The target is a nucleotidyltransferase family protein from an unclassified Oleiphilus: MPVRPTFKGQPFGLSPDYVQVIAGIVYAVPSVEKAVIFGSRVKGNFHKGSDVDIALYGDLDYSTVSHIQYQLNEETKIPLFFDVVAYSLLENDALKEHIDRVGQLVPGQNS

The starting binder is an antibody Fv: VH: QVQLKESGPGILQPSQTLSLTCSFSGFSLSEPGVRSSWIRQPSGKGLEWLAHIDWDDDKAYNPSLKSRLKISKDTSNNQVFLKITSVDTADTATYYCVQLQGRYWGQGTSVTVSS VL: DIVLTQSPGSLAVSLGQRATISCRASESLLGLINSRLHWYQQKPGQPPKLLIYRASNLRSGIPDRFSGSGSRTDFTLTINPVEADDVATYYCQQLLKVPYTFGAGTKLEIK

Structure prediction before any mutation:
């Protein structure tokens, strides 16, 4: 199992404040059961300035996912692009397998 | 509110070094994930990506100009710099400072290399 | 280097009609989730303005008469309906591989 990438002791290459803002937005939506970060930020080949790739689990529709993505991209001071997908709506088996293999939990607000 | 402001010499002669500064407000250059880029555009022509520098000082350069380009930053003053050595008339362009992979652009600074 | 070929080089469209601008990449732009292609609008004397990121995601504040579609190598920017304010040059940019190249541009005019 690959080691979760960090930068200066920060998981995902993100400050704890950014992780907290992300958690606040995604977990404010009741149908989100959990969220994981995946892609280059959790692989050993993290690229600086890379997107934050988030998979949401739960009974979600495209409208809800799009709204969460909009909030993350446009309503925070986080200077990054966010890509948000709903795991249950994915049709790409290779992407699902990747998320299953490397996805790292966004911790809840009471951690 | 994010603001980017480029400054440069305006006019140079061939063989000189072009020095450009980008000053930021609205973001700290030190925030994890911040990437600053330089892109240029000759008058009436297309856009050319030149270089980027990440918040952790990781860098990349356009290979076609790599030996002449040097990107750097001053995190404490929230500034990014680009130097282009040995300029010639082909380096005449508007130079743009760009943040967040195209989300924010400065107004650009015009540079003319005249013989 | 990834070459982006835009077509047409210029386009004249009546007010209220549909404009379609093509960008074709010399190799697939597909990243992990989305194709790494942005669309910009540039008016004379102004910097480029981001319209569409990741092939199909509309930037906040851009009217929804702008849309992007396509994947991998073939991408389309659609403006429907065209308004007078849309007179500009449009560029695609790939952000998959250094150098992050642009298309040569498509100039939109009202006829």
């Amino acid at each position: 199992m690959p080691v979760r990438p960090t930068f200066k002791g920060q998981p995902f290459g993100l400050s704890p404040d950014y992780v907290q803002v992300i958690a606040g937005i995604v977990y404010a939506v009741p149908s989100v059961e959990k969220a994981v970060i995946f892609g280059s930020r959790v692989k050993g080949n993290f690229h600086k300035g890379s997107d934050v790739d988030i998979a949401l689990y739960g009974d979600l529709d495209y409208s809800t996912v799009s709204h969460i993505q909009y909030q993350l991209n446009e309503e925070t001071k986080i200077p990054l692009f966010f890509d948000v997908v709903a795991y249950s709506l994915l049709e790409n088996d290779a992407l699902k397998e990747h998320i299953d293999r490397v996805g790292q939990l966004v911790p809840g607000q009471n951690s | 509110q994010v603001q980017l402001k480029e400054s440069g010499p305006g006019i140079l002669q061939p063989s000189q070094t072009l020095s450009l500064t980008c000053s930021f407000s609205g973001f700290s250059l030190s925030e994890p994930g911040v990437r600053s880029s330089w892109i240029r555009q000759p008058s009436g022509k297309g856009l050319e990506w030149l270089a980027h520098i990440d918040w952790d000082d990781d860098k990349a350069y356009n290979p076609s100009l790599k030996s002449r380009l040097k990107i750097s930053k001053d995190t404490s003053n929230n500034q990014v710099f680009l130097k282009i050595t040995s300029v010639d008339t082909a380096d005449t362009a508007t130079y743009y400072c760009v943040q967040l992979q195209g989300r924010y652009w400065g107004q650009g600074t015009s540079v003319t290399v005249s013989s | 280097d990834i070459v982006l070929t835009q077509s047409p080089g210029s386009l004249a469209v009546s007010l209220g009609q549909r404009a379609t601008i093509s960008c074709r990449a010399s190799e697939s732009l597909l990243g992990l989730i989305n194709s790494r292609l942005h669309w910009y609008q540039q008016k004379p004397g102004q910097p480029p303005k981001l319209l569409i990121y990741r092939a199909s995601n509309l930037r906040s504040g851009i009217p929804d008469r702008f849309s992007g579609s396509g994947s991998r190598t073939d991408f389309t920017l659609t403006i429907n309906p065209v308004e007078a304010d849309d007179v500009a040059t449009y560029y695609c940019q790939q952000l998959l591989k250094v150098p992050y190249t642009f298309g040569a541009g498509t100039k939109l005019e009202i006829k």

Binder residues are marked HC (heavy chain) or LC (light chain), and numbering is sequential along each chain. At the start, the HC meets target Tyr18 and the loops around Lys48 and Pro79. The LC covers target Phe38, the acidic cluster of Asp51, Asp53 and Asp83, and a helix bearing Asn73 and Glu74. Both chains touch target Phe81. All structures and binding outcomes here are computed rather than measured, and may be mistaken.

I need a binder at least as good as the starting one. Does HC Leu100Arg clear that bar? Yes, and it is predicted to surpass it. In CDR-H3, leucine only rests against target Pro79. Arginine keeps that contact and hydrogen bonds to the backbone of target Ile78, suggesting that a polar side chain suits this loop edge. Nearby, HC Arg103 gains a salt bridge to target Glu74 while losing contact with Phe81. The change is carried forward.

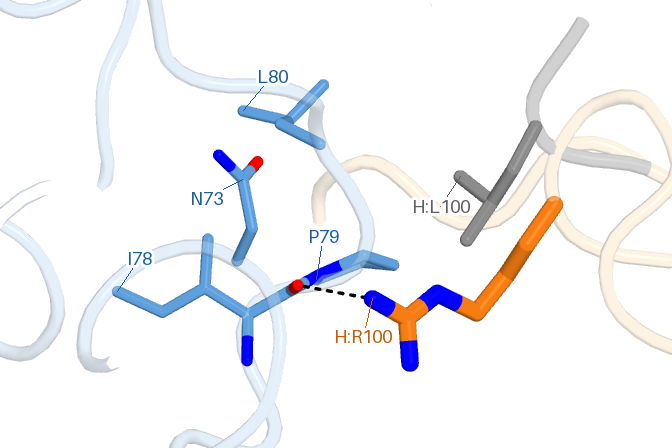
HC Leu100Arg beside target Asn73, Ile78, Pro79 and Leu80, with the old side chain gray, the new one orange and the target residues blue. Dashes in these pictures mark polar contacts in a single prediction; the text goes by what most predictions agree on, which may be fewer bonds.

What is the verdict on LC Arg54Met/Ser60Thr? Detrimental, by prediction. In CDR-L2, methionine lies against target Phe81 and Asp83 but cannot keep arginine's salt bridge to Asp51. Threonine adds a hydrogen bond to target Glu74, and the binder shifts position. Losing a positive charge beside the acidic cluster may be the cost, though neither change is tested alone. Both are dropped.

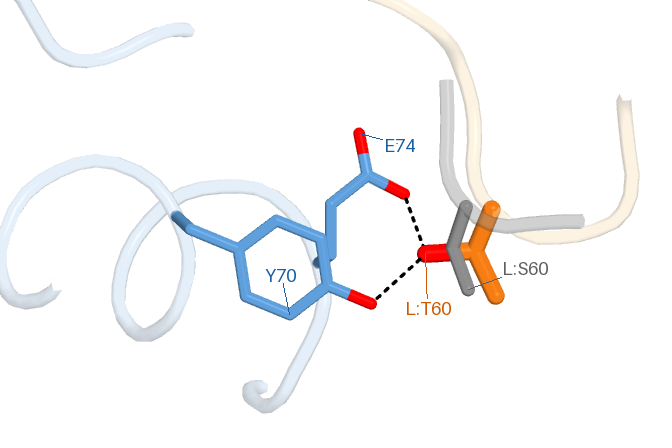
LC Ser60Thr beside target Tyr70 and Glu74.

Is HC Arg100Asn with LC Tyr53Ile a gain, a loss or neutral for binding? A predicted gain. Asparagine stays against target Pro79 but gives up the bond to Ile78. At the LC framework position, isoleucine retains tyrosine's packing with target Asn73 and Phe81 and releases Glu74. HC Arg103 also leaves target Glu74, regaining Phe81 and bonding to the Leu80 backbone. The smaller side chains may give it room to settle there. Both changes are kept.

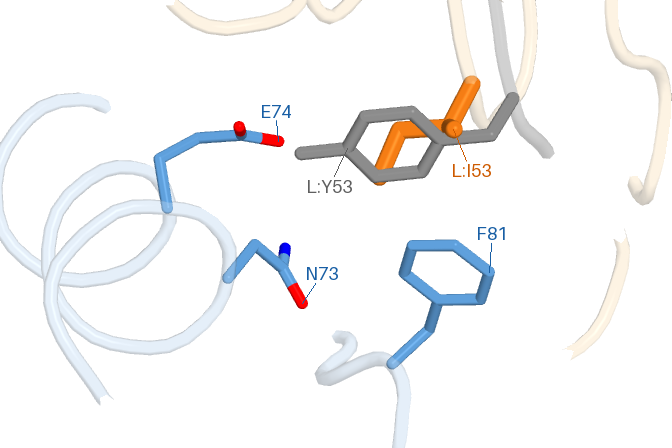
LC Tyr53Ile with target Asn73, Glu74 and Phe81.

May I ask whether HC Asn100Leu/Gln101Arg is bad news for binding? Yes, the prediction is worse than for the best design so far. These CDR-H3 positions still touch target Pro79 and Phe81, and arginine adds a salt bridge to target Asp51, so the contacts do not explain the decline. Leucine fared less well at this position before, but its share here is unknown. Neither change stays.

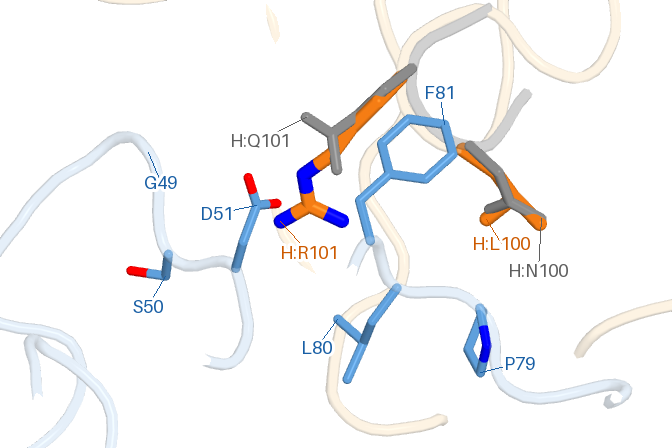
HC Asn100Leu/Gln101Arg near target Asp51, Pro79 and Phe81.

Gain, loss or no change from HC Gly33Ser? A computed loss. The CDR-H1 glycine only grazes target Pro79 and Leu80, whereas serine sits against Leu80, and HC Glu31 gains packing with target Tyr18. More contact does not help here. Perhaps the loop needs glycine's small size or backbone freedom. Glycine remains.

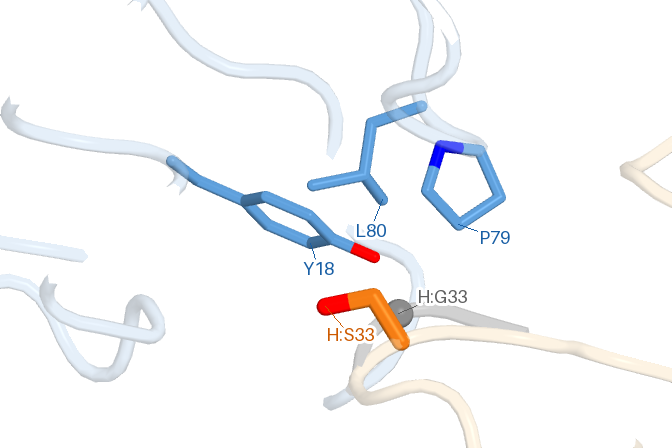
HC Gly33Ser among target Tyr18, Pro79 and Leu80.

Does HC Pro32Glu/Gly33Ser/Asn100Ala with LC Tyr100Arg at least match the best design so far? No, it is predicted to fall short. In CDR-H1, glutamate hydrogen bonds to target Tyr18, and serine to target Gly13 and Arg41. Alanine, however, hardly reaches target Pro79, and LC Ile53 loses target Asn73. The CDR-L3 position has no stable contact before or after. Thinner packing or the serine, already unfavorable alone, could be responsible. The set is discarded.

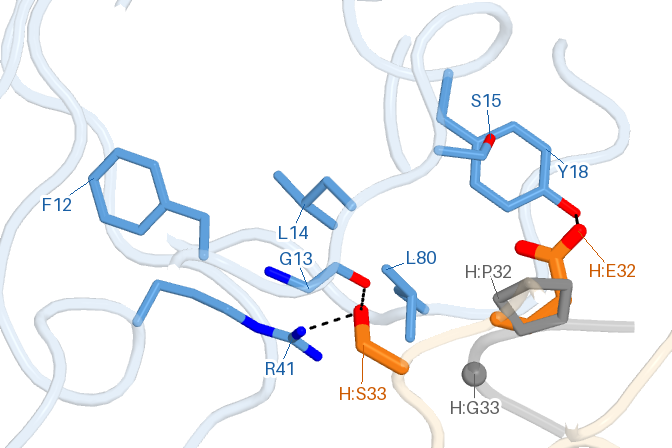
HC Pro32Glu/Gly33Ser near target Gly13, Tyr18 and Arg41.

And the verdict on LC Tyr100Trp? Neutral, with predicted binding about the same. Neither aromatic side chain makes lasting contact with the target from this CDR-L3 position, which probably explains the tolerance. HC Glu31 picks up packing with target Tyr18 to no clear benefit, and tyrosine stays.

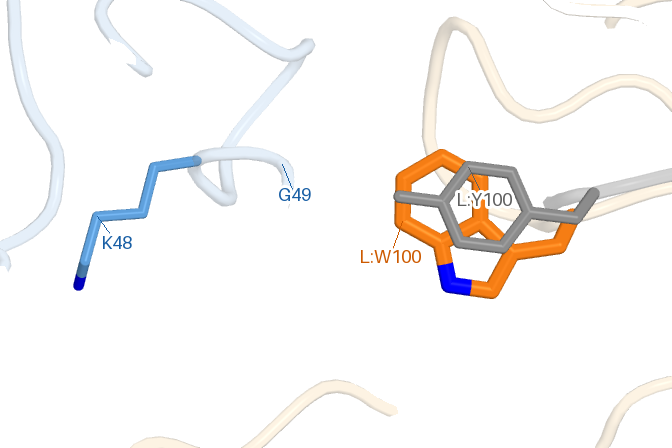
LC Tyr100Trp with target Lys48 and Gly49.

How should HC Pro32Glu/Trp55Met with LC Arg36Lys/Ser60Ile be labelled: gain, loss or neutral? A gain in modelled binding. HC Pro32 touched only target Tyr18. Glutamate keeps that contact, hydrogen bonds to the backbone of target Leu14 and Ser15 and to the Ser15 side chain, and forms a salt bridge with Lys48. In CDR-H2, methionine lies against target Lys48 where tryptophan met Phe7, while HC Asp54 and Asp56 gain bonds to the backbone of target Gly49 and Lys48, respectively.

LC Lys36, in CDR-L1, keeps the salt bridge to target Asp51 but not Asp83, and LC Ile60 holds target Glu74 as serine did. The glutamate's carboxylate looks well matched to its hydrogen-bond donors and the nearby lysine, but it also appeared in a losing design, so credit belongs to the combination. All four changes are carried forward.

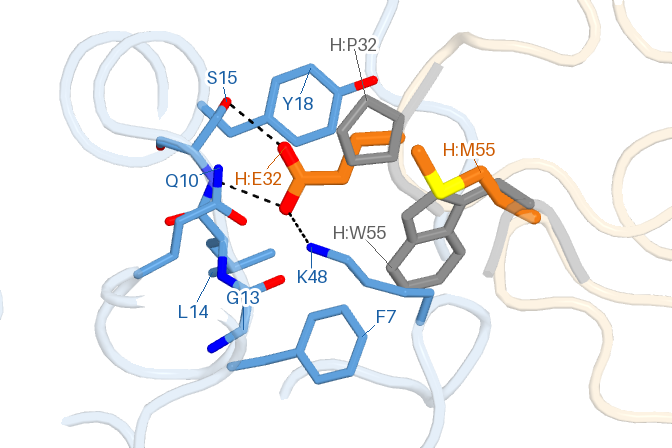
HC Pro32Glu/Trp55Met with target Phe7, Leu14, Ser15, Tyr18 and Lys48.

Is HC Glu32Arg with LC Ile33Leu bad news for binding? Yes, it is predicted to be far worse. Glutamate had paired with target Lys48, and the CDR-L1 isoleucine had nestled against target Phe38, Asp53 and the strand from Asp83 to Val85. The new complex cannot be modelled reliably, so its contacts are unknown. Repulsion between arginine and target Lys48 is one plausible cause. Both changes are rejected.

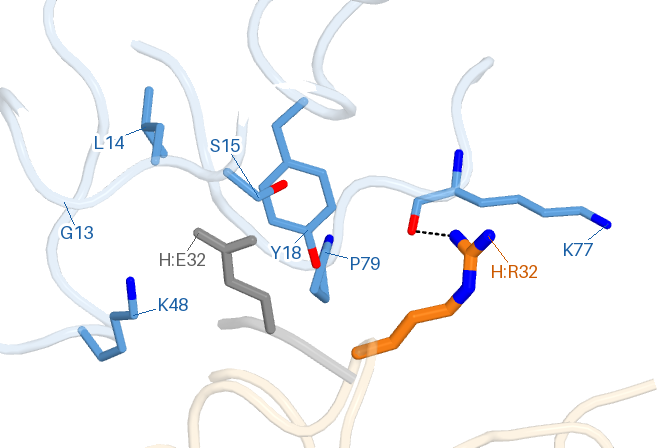
HC Glu32Arg with target Leu14, Ser15, Tyr18 and Lys48.

Gain, loss or no change from HC Asp56Lys/Asp58Thr with LC Arg54Gln/Arg59Lys? A large predicted loss. In CDR-H2, HC Lys56 loses the bond to the target Lys48 backbone and puts like charges together, while threonine lets go of target His47. Glutamine replaces the salt bridges to target Asp51 and Asp83 with hydrogen bonds to Asp83 and the Phe82 backbone. LC Lys59 preserves the bridge to target Glu74. Poorer charge matching on both chains is a likely reason, and nothing is kept.

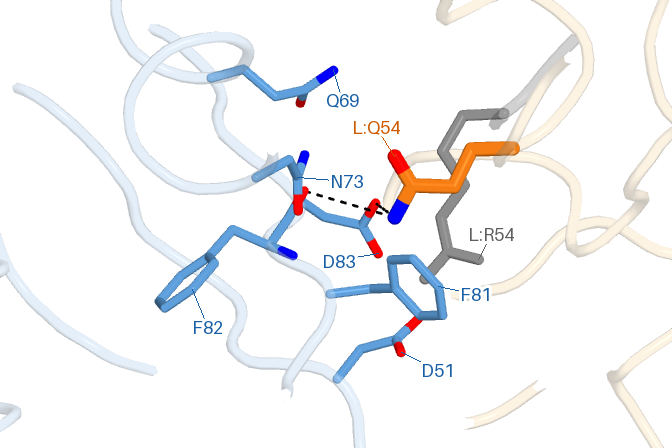
LC Arg54Gln beside target Asp51, Phe81, Phe82 and Asp83.

The bar is the best design so far. Does LC Ile53Lys clear it? No, its computed binding falls far short. Lysine gains a salt bridge to target Glu74 but abandons isoleucine's packing with Asn73 and Phe81. Across the interface, HC contacts with target Gly49 and a hydrogen bond to Ser15 disappear too. Nonpolar packing seems more valuable here than another charge pair, and isoleucine stays.

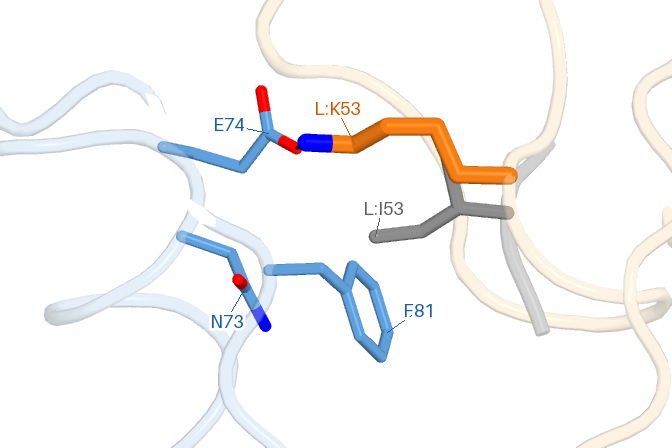
LC Ile53Lys with target Asn73, Glu74 and Phe81.

What is the verdict on HC Glu32Lys with LC Arg54Val? Strongly detrimental, according to the prediction. No trustworthy arrangement of the complex emerges, so only the old contacts offer clues. Lysine reverses the charge that paired with target Lys48, and valine removes the charge that paired with target Asp51 and Asp83. Either could do harm, and neither is adopted.

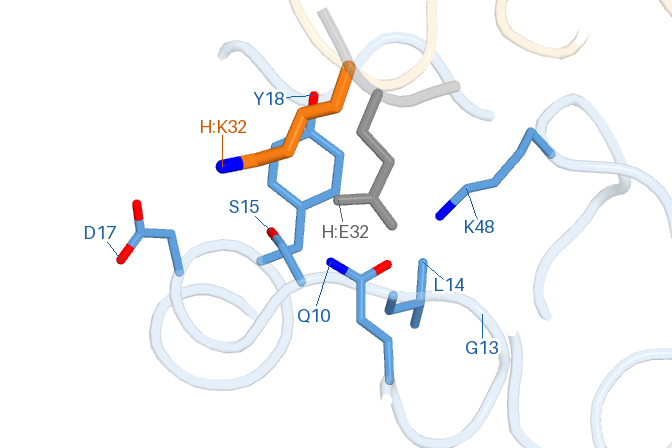
HC Glu32Lys, laid onto the earlier design's pose, near target Leu14, Ser15, Tyr18 and Lys48.

Does LC Ile33Met count as a gain, a loss or neutral? A large loss in expected binding. Methionine touches the same target residues as isoleucine: Phe38, Asp53, Asp83, Val84 and Val85. Elsewhere, LC Lys36 gains a bridge to target Asp83, but LC Leu32 loses target Asp53 and the HC loses some contact with target Lys48. The local contacts do not explain so large a drop. Possibly the compact, branched isoleucine seats the loop better than a long, flexible side chain. It is retained.

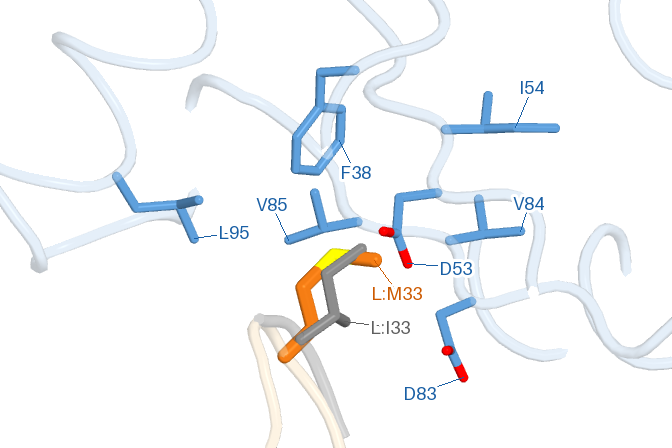
LC Ile33Met against target Phe38, Asp53, Asp83, Val84 and Val85.

Could you tell me whether HC Glu32Tyr/Asp58Ser with LC Ile33Leu/Ile53Gly is bad news? Yes, modelled binding is much poorer. Tyrosine bonds to the target Gly13 backbone but lacks glutamate's bonds to Leu14 and Ser15 and its bridge to Lys48. Serine scarcely reaches target His47, leucine loses target Val84, and glycine has no side chain to cover target Asn73 and Phe81. With contacts lost in so many places, no single change can be blamed. All are dropped.

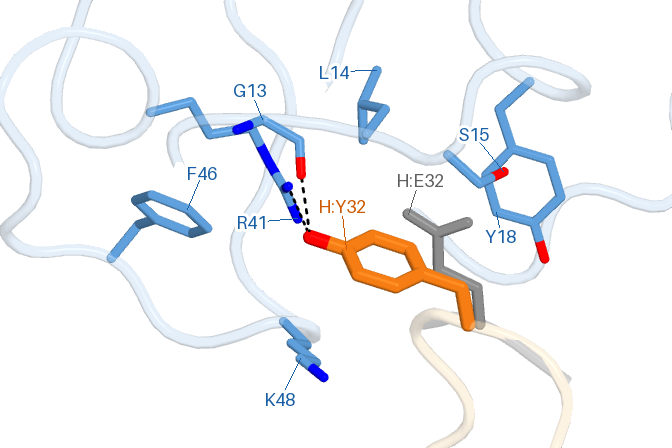
HC Glu32Tyr near target Gly13, Leu14, Ser15, Tyr18 and Lys48.

Gain, loss or no change from HC Glu32Gly/Gly33Leu/Asp56Glu/Asn100Tyr? A predicted loss. HC Gly32 gives up glutamate's polar network, although the neighboring leucine now meets target Tyr18, Lys48 and Pro79. The longer HC Glu56 leaves target Phe7 and Lys48 for a salt bridge with Lys8, and tyrosine keeps contact with target Pro79. The new contacts apparently do not make up for the old ones, and the design is set aside.

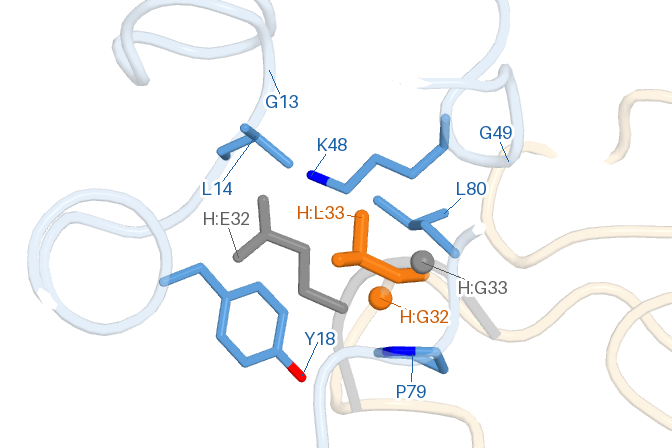
HC Glu32Gly/Gly33Leu with target Tyr18, Lys48 and Pro79.

I want to do at least as well as the best design so far. Does LC Leu32Val/Ile60Leu manage that? No, it is predicted to fall short. Valine in CDR-L1 still touches target Phe38 and Asp53, and leucine in CDR-L2 keeps the packing and backbone hydrogen bond with target Glu74. The unchanged contacts leave the result unexplained, though side-chain shape may matter. Neither change is kept.

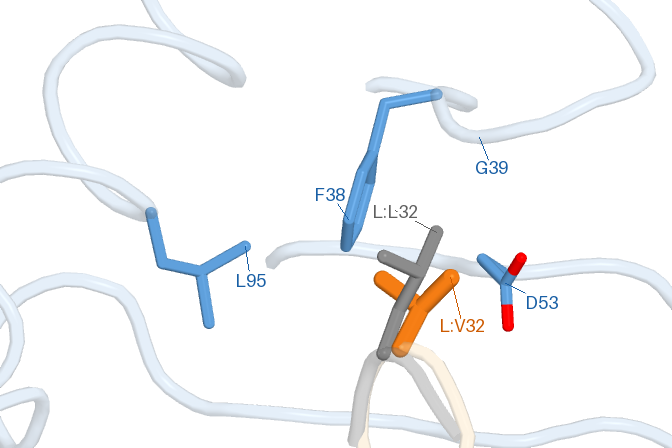
LC Leu32Val near target Phe38, Gly39, Asp53 and Leu95.

The best design overall carries HC Pro32Glu/Trp55Met/Leu100Asn and LC Arg36Lys/Tyr53Ile/Ser60Ile. It is predicted to bind far better than the start, and its interface is modelled with confidence.

Its sequence is: VH: QVQLKESGPGILQPSQTLSLTCSFSGFSLSEEGVRSSWIRQPSGKGLEWLAHIDMDDDKAYNPSLKSRLKISKDTSNNQVFLKITSVDTADTATYYCVQNQGRYWGQGTSVTVSS VL: DIVLTQSPGSLAVSLGQRATISCRASESLLGLINSKLHWYQQKPGQPPKLLIIRASNLRIGIPDRFSGSGSRTDFTLTINPVEADDVATYYCQQLLKVPYTFGAGTKLEIK

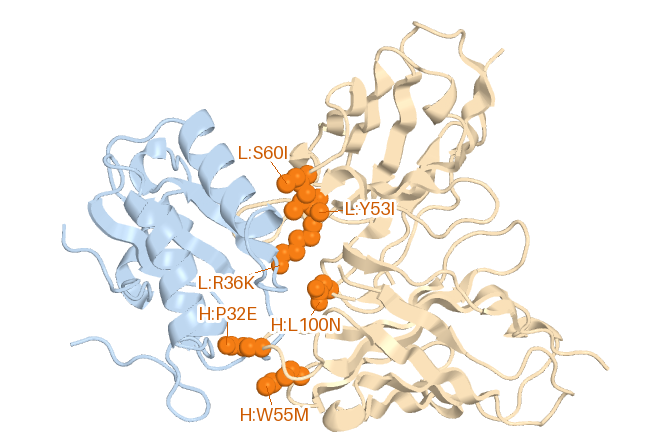
The whole final complex, with the target pale blue, the binder pale orange and the side chains that differ from the start as orange spheres.

The predictions favor a binder that matches two oppositely charged parts of this target. Around target Ser15, His47 and Lys48, they favor acidic hydrogen-bond acceptors: HC Glu32, Asp56 and Asp58. Facing target Asp51 and Asp83, they favor the positive LC Lys36 and Arg54. Every design that removes the charge of HC Glu32 or LC Arg54 does worse, although each includes other changes.

Packing matters as well, and single changes give the clearest support to LC Ile33, against target Phe38 and the Asp83 to Val85 strand, and LC Ile53, against target Asn73 and Phe81. The predictions also lean toward a polar asparagine or arginine at HC position 100, beside target Pro79, and glycine at HC position 33. They argue against positive charge near target Lys48, uncharged replacements for LC Arg54, and longer or charged substitutes for those isoleucines, even when a new salt bridge appears.